# Fitting an antibody to a charged helical surface

A helical surface crowded with lysines, aspartates and amides poses an awkward problem for a binder. Polar groups that lose their water need new partners, while nonpolar contact has to be pieced together from scattered hydrophobic residues and the stems of long side chains. Here that surface belonged to a DUF5082 domain-containing protein from an Erysipelotrichaceae bacterium, and the binder was an antibody Fv.

Target sequence: MSDIFKDLEDVVSDVVKDVEKNLNKLGEKIDKESKKLDIKSQIGNHERKIRQNYTKLGKAYYNNLENNESMTQVDIIVDSIKANLKVVELLKKQLDDLD

Starting antibody: VH: QVQLQESGPGLVKPSETLSLTCTVSGGSISNVFWTWIRQPPGKGLEWIGYIVFSGFTRYNPSLKSRVTISVDTSKSQFSLKLSSVTAADTAVYYCATLGRIDDTDVYGMDVWGHGTTVTVSS VL: DIQMTQSPSSVSASVGDRVTITCRASQGINKDLAWYQQKPGKAPKLLIYAASSLQSGVPSRFSGSGSGTDFTLTISSLQPEDFATYYCQQDYSSLLTFGQGTKVEIK

In silico complex, binder last:
């Protein structure tokens, strides 16, 4: 009686350990893919900011030509483009390192 | 949350170089502008300059000949050096981020350090 | 550079009062203006950006308006925690400049 219950308890314990191991491996894979998605989202956000700043430069230039207006925030916009391009470069390196 | 903390000597002798460090902690590198501001005792705020993450700098023209701002990305730090100081350089020095850019491209200094007092005295 | 002139230099007010602070730029700056609050011994806090956009966590009693050269910060009903110095700042140019400040004091 006692030996039968102990053997059954050991088998259940082994099954539980195997299930936990497989869940941990799935969790690690999900974590890596979640990190990749987060990095890709950040790249997308910075690339969107770059496109918006190119649009602001184009509007500033159009208004300068058509309405004789001074170009506004040009140097800040250019500085922002340079900085966002560098962030995208670094994020793409991080993404490559996870492959 | 991004947090900023200024550090450096509180007392600097005239004609020497004031040197401060701003340590960035907590959060991502999504802030791309790093800014120094100062406030003399009982007076208003004066912009010193900023550095963008890529290393480019812009300086207040009145200080440009004496100012250097630099970044050390490996330490998450940026620094201020102001050469040939006089009593007029006595102030509280702040580091700050020049605001997050949302879809409307709006700027403001949204995160500030606590400030550090620098006194220029013999 | 672009000079920013605030008025008044100070205002004495009571809790519940409507307070209005003005900021004038030496040239047109579109809506490229921010407002800050500073309490003694503390760093400034961003209140308003783009002349009228309220920063996250800032009470709705604060509002900003204006475009071009003339800008206004309004506190609709002054609270005890609003006694502070207020600064405007332009970011039309990379050569950033602040107004000289307006001190709001208890009457």

All structures and outcomes here were predicted by a model, and none was measured in an experiment. Numbering runs sequentially along each chain, without a standard antibody scheme. Each round was compared with the current lead, initially the starting antibody.

## Round 1: heavy-chain D105W, light-chain N30S and L96V

Heavy-chain D105, in CDR-H3, formed a salt bridge with target K56. Light-chain N30 and L96 only grazed target T72 and I76, respectively.

Together the edits were expected to hurt, and the variant could not be placed reliably. Trading a paired charge for a bulky ring may have contributed, though no edit was tested alone.

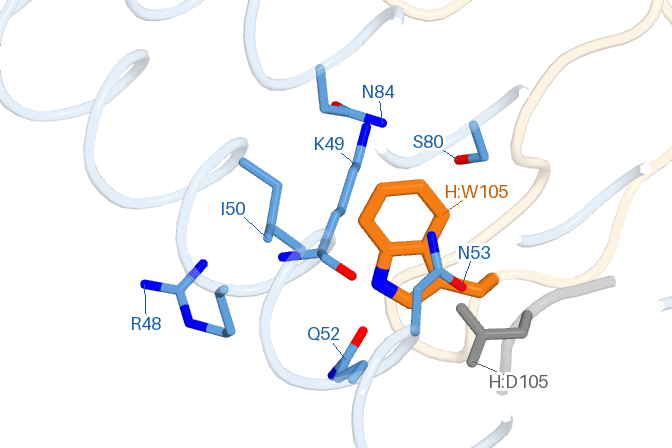
Heavy-chain D105W overlaid on the earlier pose near target K49, Q52 and N53, with the old side chain gray, the new one orange and target residues blue. Each close-up shows one of several predicted models, with close polar atoms joined by dashes; only those that persist from model to model count as bonds in the text.

## Round 2: heavy-chain Y50E and light-chain L96S

Heavy-chain Y50, in CDR-H2, hydrogen-bonded to target D79, while light-chain L96 lay at the fringe of target I76.

This pair was also expected to hurt. No dependable pose emerged, perhaps because glutamate put a negative charge beside target D79, although the serine could share the blame.

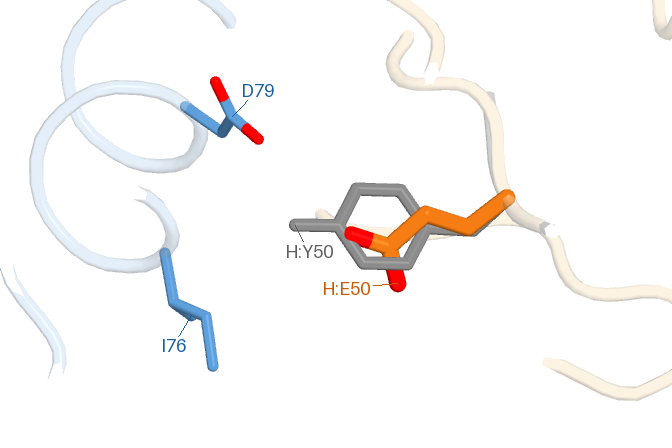
Heavy-chain Y50E overlaid on the earlier pose beside target I76 and D79.

## Round 3: heavy-chain Y50R, D102E and D105I

These edits replaced the tyrosine bonded to target D79, an aspartate brushing target Q52, and the aspartate paired with target K56.

The combination was expected to hurt and left the pose uncertain. Arginine could in principle pair with target D79, but complementary charge was not enough in this company.

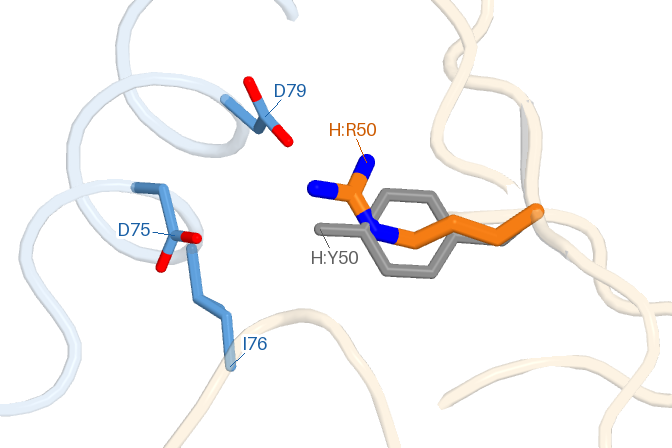
Heavy-chain Y50R overlaid on the earlier pose near target D75, I76 and D79.

## Round 4: heavy-chain F33L, Y50L and D103N

Heavy-chain F33, in CDR-H1, rested against target D79 and S80. Heavy-chain Y50 and D103 hydrogen-bonded to target D79 and Q52, respectively.

The set was expected to hurt, with no trustworthy pose. Leucines preserve hydrophobicity, so the missing flat rings or tyrosine hydroxyl may have mattered.

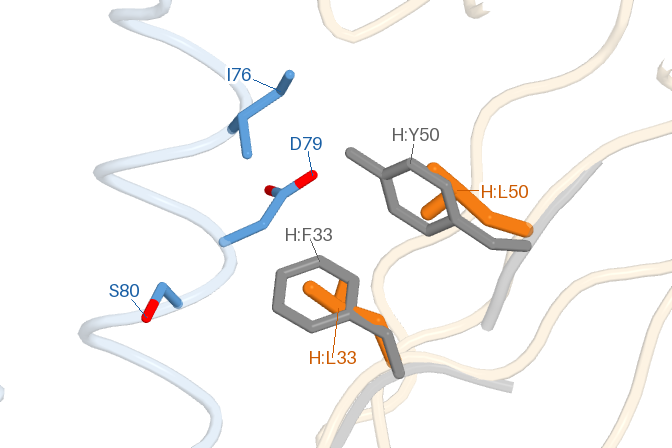
Heavy-chain F33L and Y50L overlaid on the earlier pose near target I76, D79 and S80.

## Round 5: light-chain S94R

Light-chain S94, in CDR-L3, nestled against target D75, with both backbone and side-chain hydrogen bonds.

On its own, this edit was expected to hurt. The model found no convincing pose, suggesting that a short hydroxyl fitted here better than a long, positive side chain.

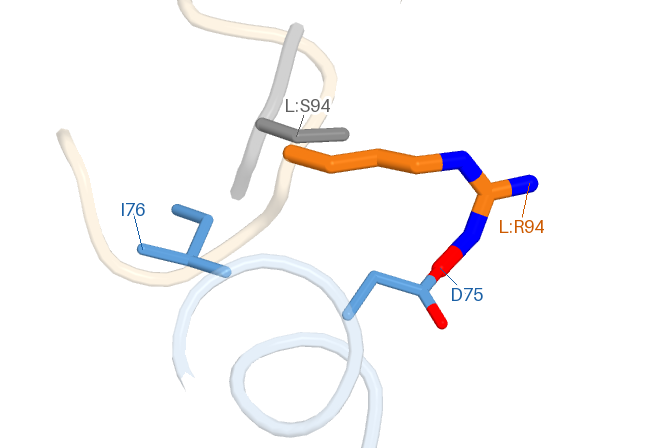
Light-chain S94R beside target D75 and I76.

## Round 6: heavy-chain F33N

This edit exchanged the ring lying over target D79 and S80 for a small amide.

Asparagine was expected to hurt, and the pose became unreliable. Its capacity for hydrogen bonding apparently could not replace the ring's broad surface.

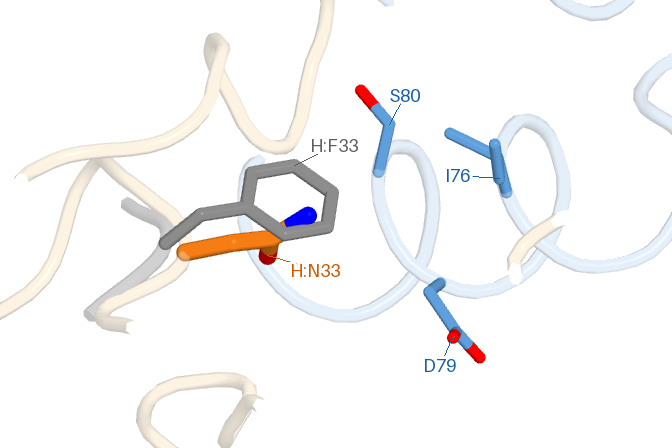
Heavy-chain F33N overlaid on the earlier pose near target I76, D79 and S80.

## Round 7: heavy-chain S54R and D105E, light-chain S94I

Heavy-chain S54 touched target K86, heavy-chain D105 paired with target K56, and light-chain S94 bonded to target D75.

These edits were expected to hurt and yielded no credible pose. Placing arginine near a lysine and removing the light-chain hydroxyl were both plausible causes.

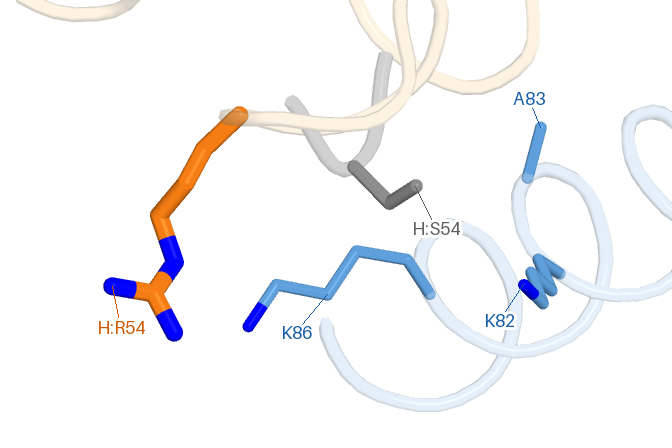
Heavy-chain S54R overlaid on the earlier pose near target K82, A83 and K86.

## Round 8: heavy-chain F33Q

Here a longer amide replaced the phenylalanine against target D79 and S80.

Glutamine, too, was expected to hurt, again without a reliable pose. Taken with asparagine and the leucine-containing variant, it pointed to a preference for an aromatic ring.

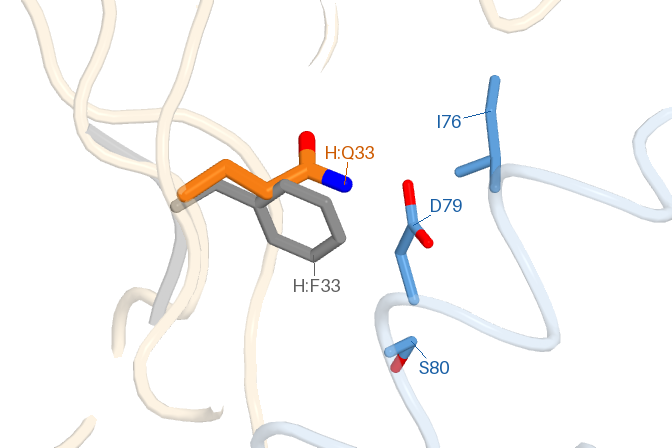
Heavy-chain F33Q overlaid on the earlier pose near target I76, D79 and S80.

## Round 9: heavy-chain S30D

Heavy-chain S30, in CDR-H1, made only glancing contact with target H46.

The edit was expected to help, and this variant became the current lead. The aspartate formed a salt bridge with target K49, which probably favored the accompanying shift in pose. Heavy-chain F53 now met target H46, and heavy-chain T104 gained a backbone hydrogen bond to target K56.

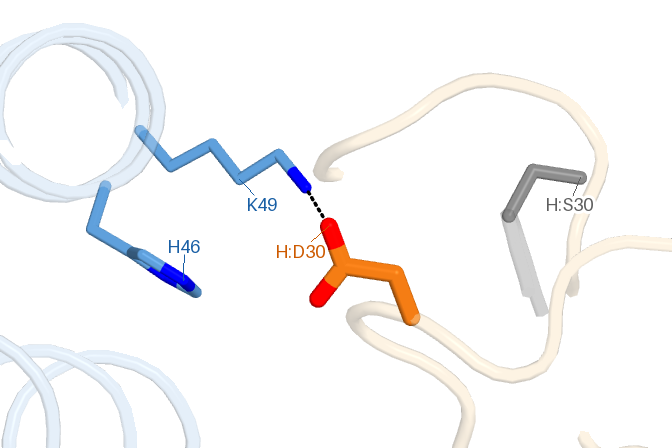
Heavy-chain S30D near target H46 and K49, with the old binder overlaid on the new pose.

## Round 10: light-chain D91L

Light-chain D91, in CDR-L3, hydrogen-bonded to target Q73 through its backbone.

Leucine was expected to help and was carried forward. The backbone bond survived, the pose shifted, and light-chain D32 stopped packing against target Q73. These contacts did not explain the gain, though shedding a charge with no target partner may have made burial easier.

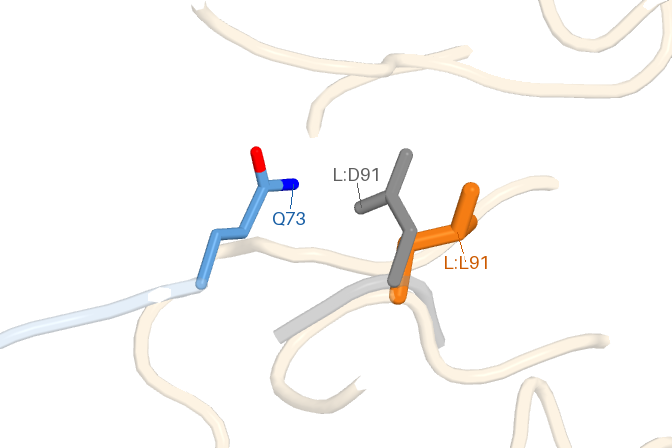
Light-chain D91L beside target Q73.

## Round 11: heavy-chain V52Y and light-chain Y92H

Heavy-chain V52 touched target A83. Light-chain Y92 lay against target M71 and T72 and bonded to the backbones of target M71 and Q73.

The pair was expected to help, so both edits joined the current lead. The new tyrosine spanned target A83, N84 and V87 and hydrogen-bonded to N84. Histidine kept the backbone bonds and added a hydrogen bond to target S70. Both rings combined packing with polar contact, and either could have driven the gain.

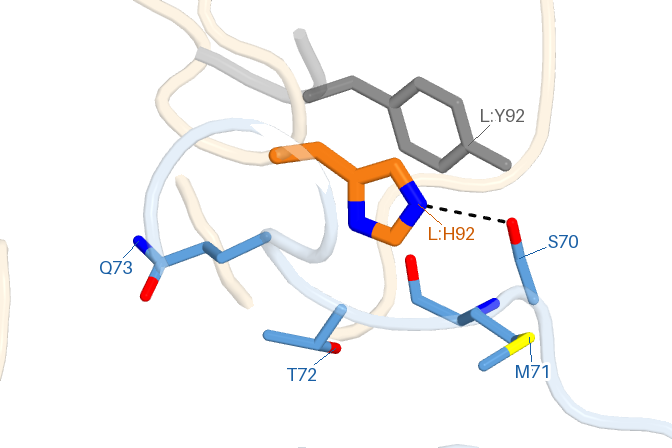
Light-chain Y92H beside target S70, M71, T72 and Q73.

## Round 12: heavy-chain V106L, light-chain N30S and S93E

Heavy-chain V106 touched target I76 and made a backbone bond to target Q73. Light-chain N30 hydrogen-bonded to target S70 and T72, while light-chain S93 skirted target D75 and I76.

This trio was expected to hurt badly. Leucine kept valine's contacts, but serine lost asparagine's bonds, and light-chain H92 lost its bond to target S70. A thinner polar network, plus glutamate's charge near target D75, may explain the drop.

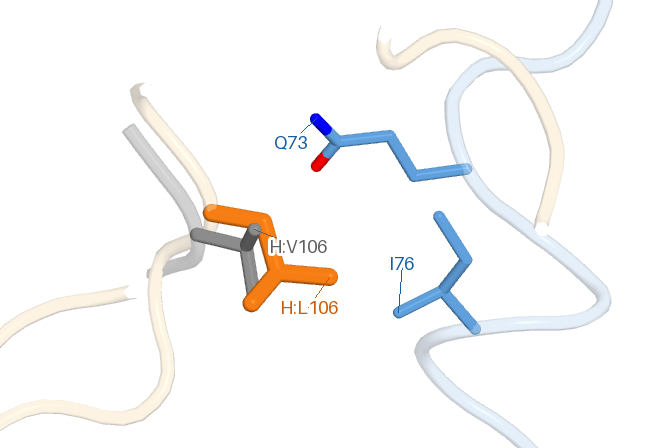
Heavy-chain V106L beside target Q73 and I76.

## Round 13: heavy-chain F53I and S54T, light-chain S94P

Heavy-chain F53 contacted target H46 and V87, heavy-chain S54 grazed target A83 and V87, and light-chain S94 hydrogen-bonded to target D75.

The changes were expected to hurt. Threonine packed against target K86 and V87, but isoleucine made no lasting contact. Proline, lacking both a hydroxyl and a backbone NH, touched target D75 and I76 without hydrogen bonding. The losses apparently outweighed the new packing.

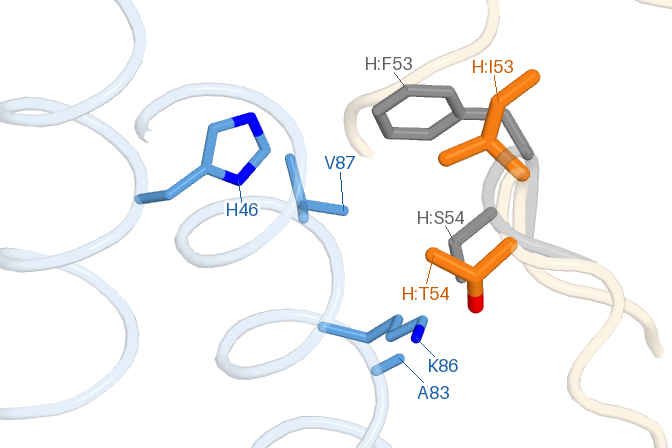
Heavy-chain S54T and F53I near target H46, A83, K86 and V87.

## Round 14: heavy-chain N31L, R100F and V106H

Heavy-chain N31 hydrogen-bonded to target K49, and R100 had no consistent partner. Heavy-chain V106 still contacted target Q73 and I76.

Collectively these were expected to help, and all entered the current lead. Leucine covered target N45, H46 and K49, phenylalanine lay against target K49 and Q52, and histidine packed and hydrogen-bonded with target Q73. Heavy-chain Y107 gained bonds to target N53 and Q73, while heavy-chain D105 traded its salt bridge with target K56 for a backbone bond. Removing a positive charge near the lysine and covering its stem may have contributed, though the edits were not separated.

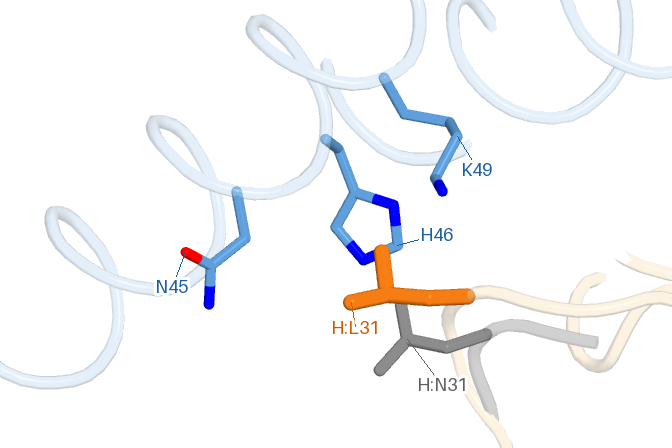
Heavy-chain N31L beside target N45, H46 and K49.

## Round 15: light-chain D32S

Light-chain D32, in CDR-L1, packed against target T72 and Q73, bonding to the former and to the latter's backbone.

Serine was expected to make little difference and was not kept. It retained the bond to target T72 but lost the one to Q73, while light-chain H92 gained a bond to T72. Gains and losses seemingly balanced.

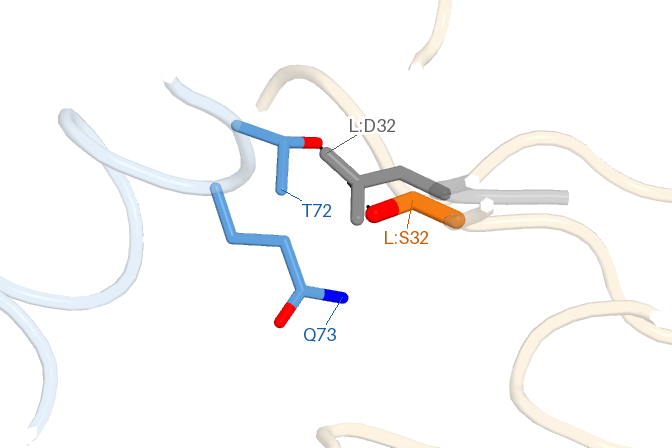
Light-chain D32S beside target T72 and Q73.

## What this target wants

The best design came from round 14 and was expected to be far better than the start, with a confidently predicted interface. It carried heavy-chain S30D, N31L, V52Y, R100F and V106H, plus light-chain D91L and Y92H.

Final antibody: VH: QVQLQESGPGLVKPSETLSLTCTVSGGSIDLVFWTWIRQPPGKGLEWIGYIYFSGFTRYNPSLKSRVTISVDTSKSQFSLKLSSVTAADTAVYYCATLGFIDDTDHYGMDVWGHGTTVTVSS VL: DIQMTQSPSSVSASVGDRVTITCRASQGINKDLAWYQQKPGKAPKLLIYAASSLQSGVPSRFSGSGSGTDFTLTISSLQPEDFATYYCQQLHSSLLTFGQGTKVEIK

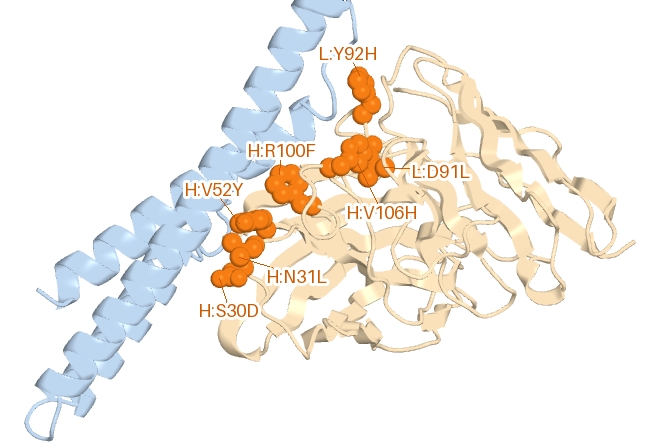
The final complex, with the target pale blue, the antibody pale orange and side chains that differ from the start as orange spheres.

Along target D79 to V87, the predictions favored aromatic rings at heavy-chain 33, 50, 52, 53 and 56, with tyrosines bonding to target D79 and N84 and heavy-chain R58 pairing with D79. Around target K49, they favored nonpolar side chains at heavy-chain 31 and 100. Aspartate at heavy-chain 30 was expected to help when introduced, although its salt bridge was not among the final design's main contacts.

Around target S70 to D75, the predictions favored hydrogen-bonding side chains: heavy-chain H106 and Y107, and light-chain N30, H92 and a small serine at 94. Leucine suited light-chain 91, where the backbone made the contact, and light-chain 32 tolerated aspartate or serine.

The clearest things to avoid were amides at heavy-chain 33 and arginine at light-chain 94. Replacing heavy-chain Y50, F53 or D105, or adding an acid near target D75 or D79, also looked unfavorable, but only in combined edits.